# Side chain by side chain: a nanobody against a tetratricopeptide repeat protein

The target is a tetratricopeptide repeat protein from Gammaproteobacteria.

Target sequence: MNSEELYKKAMELESKCEHKAAISTYKEIVKKSNDPRHFIAFGVCLQKCGHWKQSIEVLESGIALKPHYCEGDARLFLAKALFKSGKKGLAIKQWQHVSKMQPEYPSYESVQNEAKKMLAQNA

Starting nanobody, numbered sequentially along the chain: QLQLVESGGGLVQAGGSLRLSCTASGSYILMGWFRQGPGKEREFVAVISAASGSTYYVDSVKGRFTISRDNAKNTLYLQMNSLKSEDTAVYYCAATTTGRVAFLTYWGKGTRVTVSS

This is the structural model for those sequences.
């Protein structure tokens, strides 16, 4: 299976609440793929399962791929995982980064507003 | 279930233009275009919000490509001008029912664009 076929399978497994199988599928995807979407989706799947530290690693790898059209979302998910892992200072840095980003994609305003909200609640 | 059908691909000489269309059979929040060149990974091209009409383009197509939509026809367009040989690819329409670009997971079958020099 190519990476996009595996990604479709992973999303289907998640919709059925088969989280262990979804994680296993995502692990296979990230061995082959350089697509930031795949890393971000894996990071989010890990968060749904409470695997905060592993999610940080995967999301950082996804951000390193320079995900121009989804960077804000990736950083918000990273901030959430950092916060849940007790790394509040690093989470604040991510929210600060997102709040200052130039408009880069259609949902930018809502992503930036979420970051500002999290800063207000935690800074 | 959201279904996407692309059309408008073809053979064109460098410097030429093409307009791609994608008709959606359902509701979505974001819709966009990806492309996959020979021997390359699928890459992002452009995205548009159904609600706000806001757009974003990969740098390599800025100023040459225009994404737009007709809400009444539930149809997405990609106007491609000043085409280059590196624009040769299968172009895929993609959509999400979430507000998150990372979850563009509904795909069309693609339409082939070949740019000859």
């Amino acid at each position: 299976m190519n990476s996009e076929e595996l990604y479709k399978k992973a999303m289907e497994l998640e919709s059925k609440c088969e989280h262990k199988a979804a994680i296993s599928t995502y692990k296979e995807i990230v061995k082959k793929s350089n697509d930031p979407r795949h890393f971000i989706a894996f990071g989010v799947c890990l968060q749904k399962c409470g695997h905060w530290k592993q999610s940080i690693e995967v999301l950082e790898s996804g951000i390193a791929l320079k995900p121009h059209y989804c960077e804000g979302d990736a950083r918000l998910f990273l901030a959430k995982a950092l916060f849940k892992s007790g790394k509040k200072g690093l989470a604040i840095k991510q929210w600060q980064h997102v709040s200052k980003m130039q408009p880069e994609y259609p949902s930018y305003e809502s992503v930036q507003n979420e970051a500002k909200k999290m800063l207000a609640q935690n800074a | 279930q959201l279904q996407l059908v692309e059309s408008g691909g073809g053979l064109v000489q460098a410097g030429g233009s093409l307009r791609l269309s994608c008709t959606a059979s359902g509701s979505y929040i974001l819709m966009g275009w990806f492309r996959q060149g020979p021997g390359k990974e699928r890459e992002f091209v452009a995205v548009i919000s159904a609600a706000s009409g806001s757009t974003y383009y990969v740098d390599s197509v800025k100023g040459r490509f225009t994404i737009s939509r007709d809400n009444a026809k539930n149809t997405l367009y990609l106007q491609m001008n000043s085409l280059k040989s590196e624009d040769t690819a299968v172009y895929y329409c993609a959509a999400t029912t979430t507000g998150r670009v990372a979850f563009l997971t509904y795909w069309g079958k693609g339409t082939r664009v070949t740019v000859s020099s």

Every structure and binding outcome described here is a computational prediction, with nothing measured.

## Around the target's P106 and S107

The first variant combines L30V and T55W in the binder. Set against the starting sequence, its predicted binding is indistinguishable. The binder's L30 rests on P106 in a target loop, and the shorter valine has no lasting contact. Position 55 only grazes that proline, whether as threonine or tryptophan. The L30 contact seems dispensable, and the start remains the parent sequence, the one on which the next variant is built.

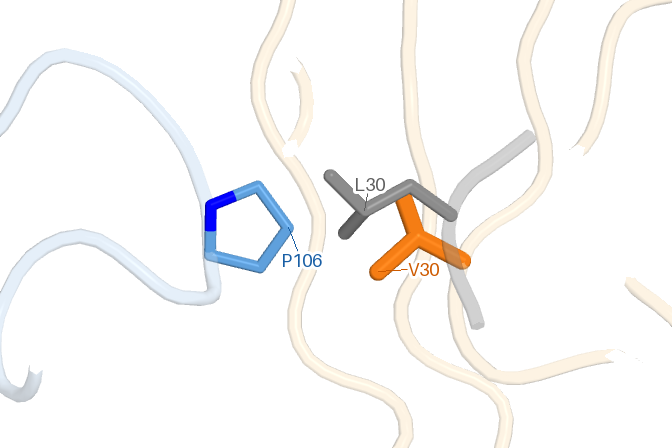
L30V beside target P106, with the old side chain in gray, the new one in orange and target residues in blue. Only one of the repeated predictions is pictured each time, with dashes for its possible hydrogen bonds; the text goes by what most predictions agree on, which may be fewer bonds.

As for G99I, in the binder's CDR3 loop, this variant is predicted to bind more tightly than the parent sequence. Position 99 makes the same backbone hydrogen bond to target S107 as before, so the gains lie elsewhere. The backbones of binder V101 and A102 now bond to target D73, and binder Y106 meets target E4, although binder L30 and V101 let go of target P106 and Y105, respectively. Replacing flexible glycine may steady the loop in a useful shape. G99I is carried forward.

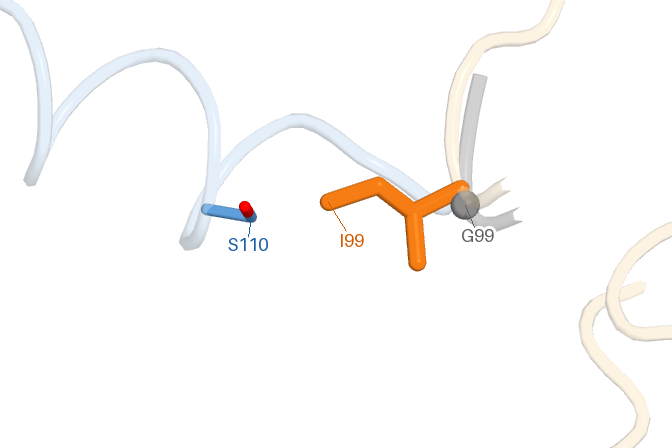
G99I, shown with target S110.

## The target's helices and neighboring loops

With F103L in place, the binder is predicted to underperform the parent sequence by a wide margin. Its F103 lies against A41, V44 and F77, a hydrophobic patch on the target's helices. With leucine, the binder cannot be placed reliably, so there are no new contacts to inspect. Leucine is also hydrophobic, which suggests that the size and flat shape of the ring matter. F103 stays.

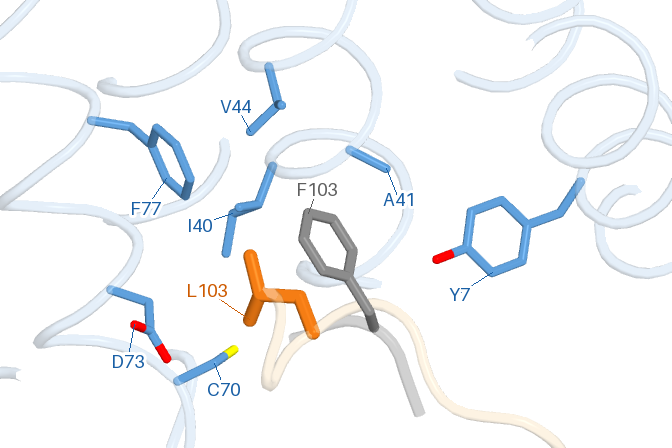
F103L among target Y7, I40, A41, V44, C70, D73 and F77.

Next comes Y56N, in the CDR2 region, and its computed binding is far weaker than that of the parent sequence. The binder's Y56 spans the target's loop residues Y69, E104 and Y105, while the asparagine variant has no dependable bound structure. This parent appears to need packing that a small polar side chain cannot supply, and it keeps its tyrosine.

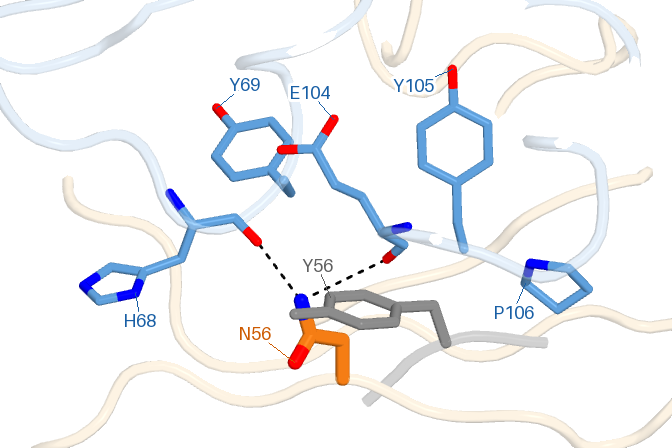
Y56N with target H68, Y69, E104, Y105 and P106.

When Y106K is set against the parent sequence, its modelled binding is inferior. The binder's Y106 leans on target E4 and makes a backbone hydrogen bond to target K8. Lysine could in principle pair with the glutamate, but it finds no stable partner. Nearby, binder L104 loses its backbone bond to target R37, binder F103 leaves target A41, and binder W107 shifts from target K8 to R37. The ring may help seat this whole stretch, and it is retained.

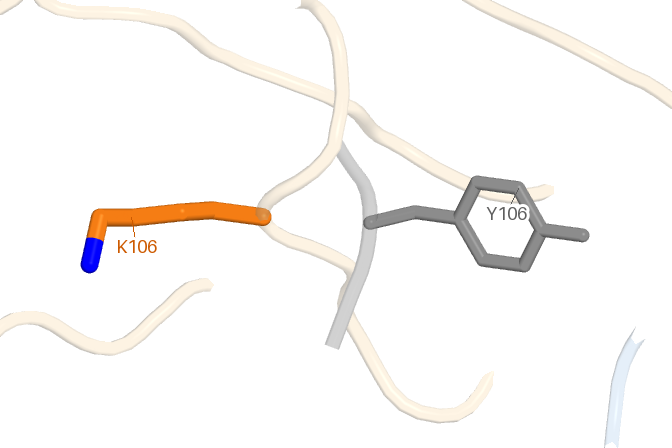
Y106K, with the old binder laid onto the new pose and no target residue near enough to draw.

Pairing S54Y with Y56N gives a binder expected to hold the target far more loosely. In the parent sequence, S54 touches target P106 and Y56 covers target Y69, E104 and Y105. The variant yields no trustworthy arrangement of the two proteins. Y56N alone has a similar effect, so S54Y evidently does not rescue it, and neither is kept.

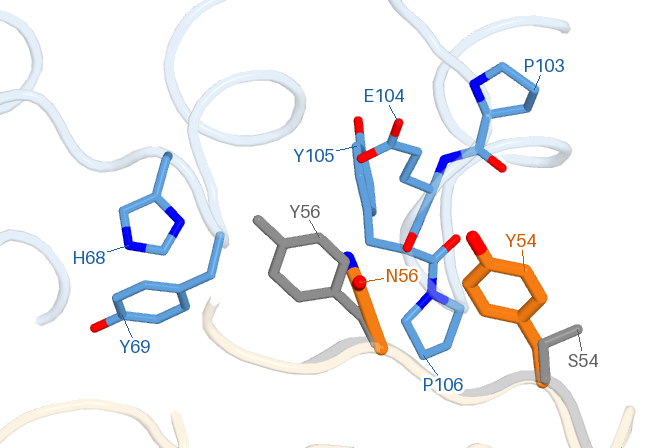
Y56N and S54Y laid onto the parent's pose, with target H68, Y69, P103, E104, Y105 and P106.

## The surface around the target's D73

With R100Y in place, the binder greatly outperforms the parent sequence in the prediction. Its R100 forms salt bridges with target D73 and E114. Tyrosine gives those up but stays against D73 and adds packing on target F77 and V111, while binder V101 regains target Y105.

Arginine looks like the natural partner for two acidic residues, but salt bridges near solvent often earn little, because water already satisfies the charges. Covering the adjacent hydrophobic surface with a ring is probably worth more here. R100Y joins the parent sequence.

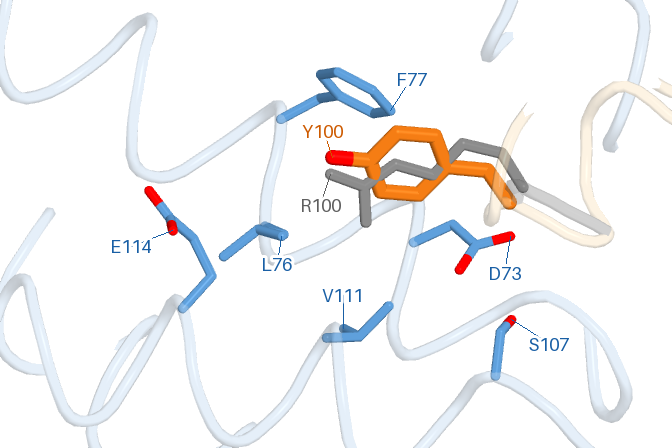
R100Y with target D73, L76, F77, S107, V111 and E114.

## The target's first helix and the interface edges

The T105L variant is assessed next, and its predicted binding is weaker than that of the parent sequence. The binder's T105 sits against target M11. Leucine keeps that contact and also reaches target Y7, while binder R42 picks up target E4. These added contacts do not explain the decline, and they show that more contact need not mean a better design. T105 stays.

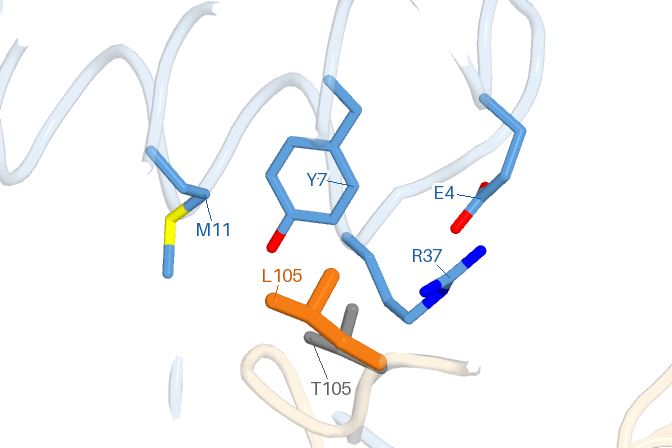
T105L with target E4, Y7, M11 and R37.

Compared with the parent sequence, a variant carrying L30I and L104V has inferior computed binding. Binder position 30 goes from skimming target P106 and S107 to resting on S107. Position 104 loses its backbone bond to target R37, and binder Y106 and W107 lose their hold on the target's E4 and K8. Valine branches close to the backbone and might distort this end of CDR3, but the two effects cannot be separated. Both substitutions are dropped.

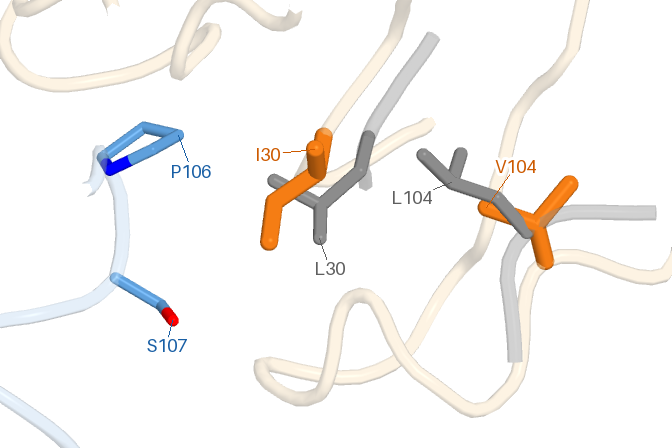
The L30I and L104V variant, shown with target P106 and S107.

## Along the target from E104 to E114

Back at binder position 56, Y56A is predicted to bind much like the parent sequence. The tyrosine now lies against target E104 and Y105, without its earlier contact to Y69. Alanine keeps only Y105, at no apparent cost, so the ring seems to contribute little in this setting. The parent is unchanged.

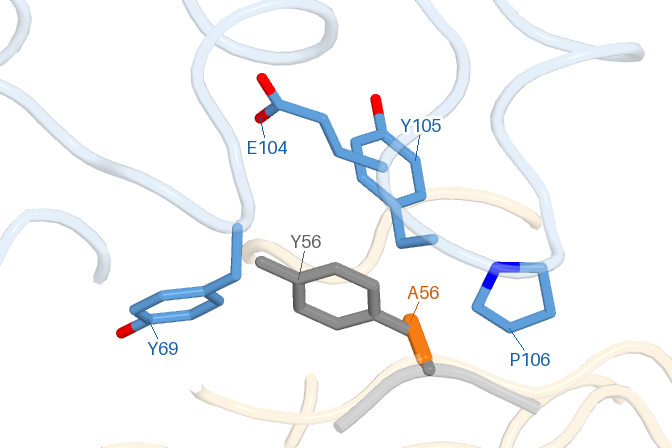
Y56A with target Y69, E104, Y105 and P106.

With Y56N in place once more, the binder matches the parent sequence in modelled binding. Asparagine preserves the packing on target E104 and Y105 and adds a hydrogen bond to the E104 backbone. It is not adopted, but the comparison is instructive: the same substitution is very damaging in the earlier parent, which differs only by R100Y. A firmer anchor in CDR3 plausibly makes the binder less dependent on position 56.

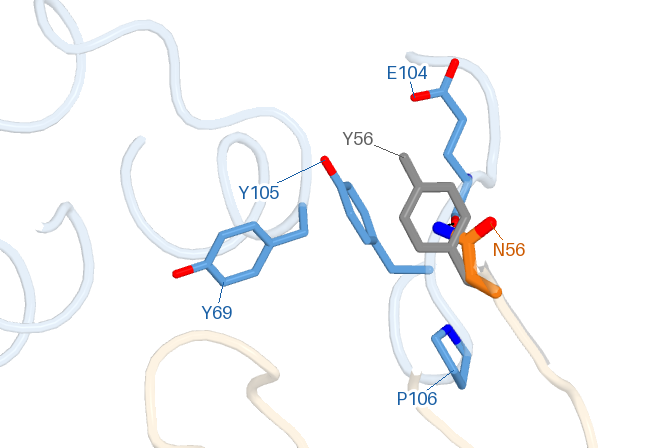
Y56N in the binder carrying Y100, with target Y69, E104, Y105 and P106.

For Y56R, computed binding is on par with that of the parent sequence. Like tyrosine, arginine lies along target E104 and Y105, and it also bonds to the backbone of target P103 and E104. Those bonds may do little more than replace bonds to water. The parent keeps Y56.

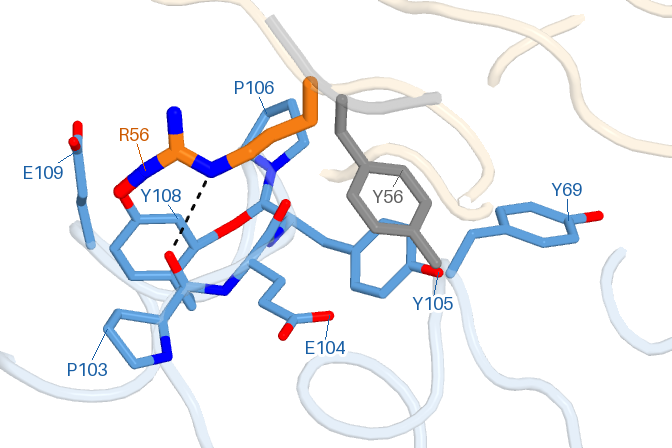
Y56R with target Y69, P103, E104, Y105, P106, Y108 and E109.

Set against the parent sequence, I99Y is indistinguishable in predicted binding. Tyrosine retains the backbone bond to target S107, adds packing on target S107, S110 and V111, and forms a hydrogen bond with target E114. The contacts do not reveal why this brings no benefit, though the result fits the idea that replacing glycine matters more than adding bulk. I99Y is set aside.

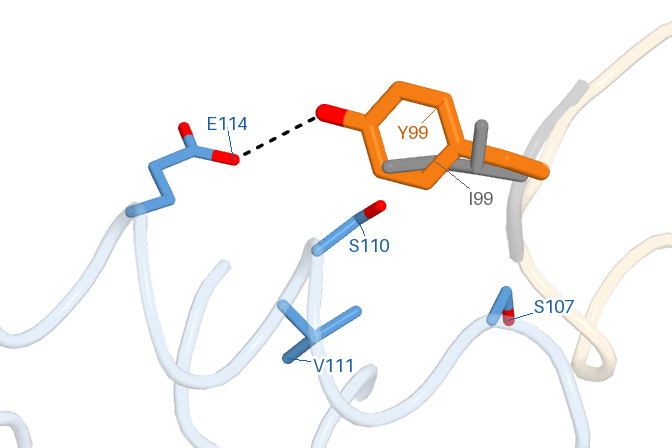
I99Y with target S107, S110, V111 and E114.

## Between the target's Y69 and Y105 loops

The V47F variant is expected to bind more loosely than the parent sequence. The binder's V47 touches target P106, and phenylalanine reaches target Y69 as well. Elsewhere, binder L30 regains P106 and binder V101 moves from target Y105 to C70, but binder I99 loses its bond to target S107 and binder Y106 leaves target E4. The larger side chain may nudge the nanobody enough to disturb CDR3. V47 stays.

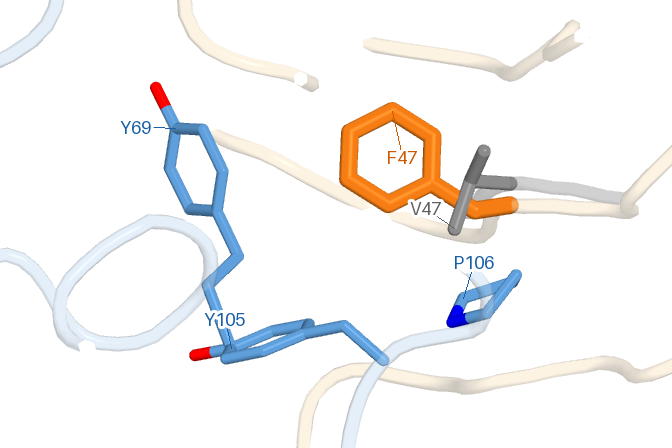
V47F with target Y69, Y105 and P106.

With Y56G and I99K together, the binder is predicted to outperform the parent sequence. Glycine only brushes target E104, Y105 and P106, but the target's Y105 now rests against binder F44 and bonds to the backbone of binder Y57. At position 99, a hydrogen bond to target S110 replaces the backbone bond to S107. Binder S54 also leaves target P106, and binder V101 trades target Y105 for C70.

Removing the ring may let the target loop settle against the nanobody, and lysine may suit its polar surroundings. Neither substitution is tested alone, so the credit belongs to the pair, and both are carried forward.

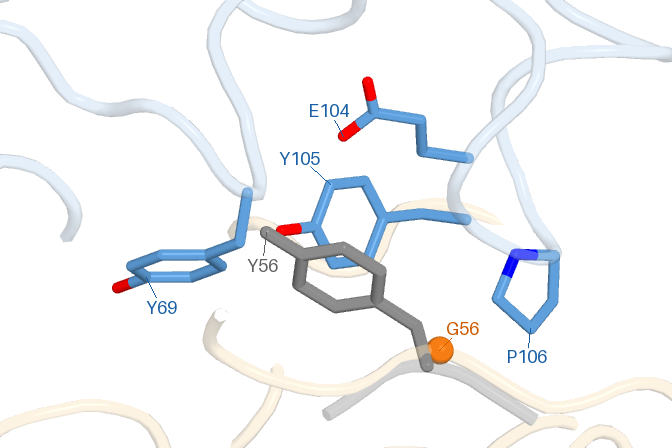
Y56G with target Y69, E104, Y105 and P106.

In the case of V101T, modelled binding is on par with that of the new parent sequence. The binder's V101 nestles among target Y69, C70 and S107, with a backbone bond to target D73. Threonine keeps that bond and exchanges the packing for hydrogen bonds to D73, S107 and the Y69 backbone. These may just repay the cost of taking a hydroxyl out of water. V101 is retained.

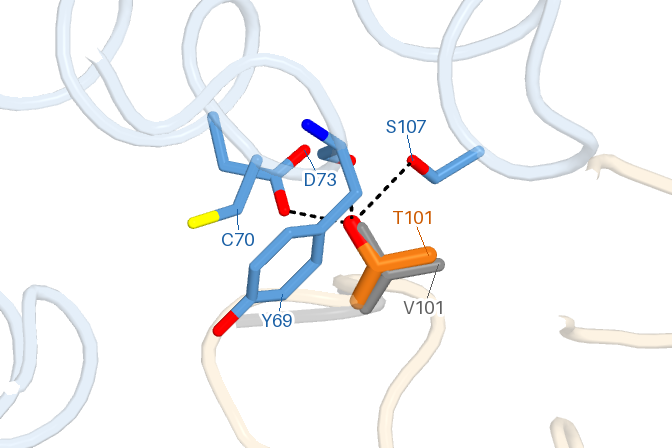
V101T with target Y69, C70, D73 and S107.

## The interface as a whole

The best design overall differs from the start by Y56G, G99K and R100Y. It is predicted to bind far better than the starting nanobody, and its interface is modelled with confidence.

Final sequence: QLQLVESGGGLVQAGGSLRLSCTASGSYILMGWFRQGPGKEREFVAVISAASGSTGYVDSVKGRFTISRDNAKNTLYLQMNSLKSEDTAVYYCAATTTKYVAFLTYWGKGTRVTVSS

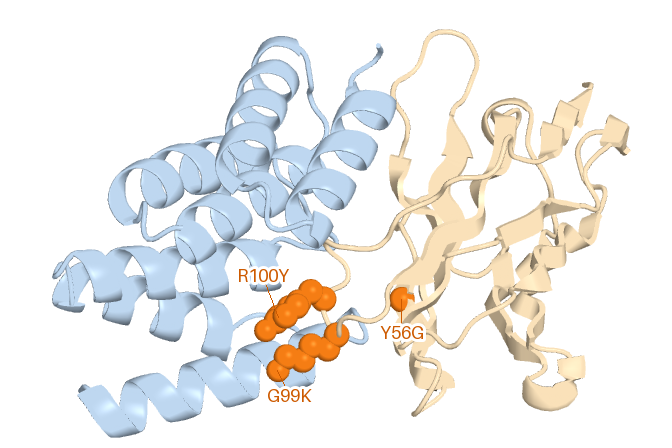
The final complex, with the target in pale blue, the binder in pale orange and side chains that differ from the start as orange spheres.

The predictions favor a binder that sets two CDR3 aromatic rings on the target's helices: Y100 against target D73, F77 and V111, and F103 against target A41, V44 and F77. Backbone hydrogen bonds support them, from binder V101 and A102 to target D73, from L104 to target R37, and from Y106 to target K8. The preferred binder has tyrosine at 106, threonine at 105, a compact valine or threonine at 101, and a residue less flexible than glycine at 99.

Against the target's Y69, Y105 and P106, the favored design uses F34, F44 and a small V47, along with the backbone of Y57. Once Y100 is present, binder position 56 accepts very different side chains, and it fares best as glycine paired with K99.

The predictions argue against leucine at binder position 103, arginine at 100, lysine at 106, the bulkier V47F and T105L, and the combination of L30I with L104V. They also disfavor Y56N before Y100 is in place. Above all, they favor keeping the aromatic anchors and CDR3 backbone bonds intact over simply collecting more contacts.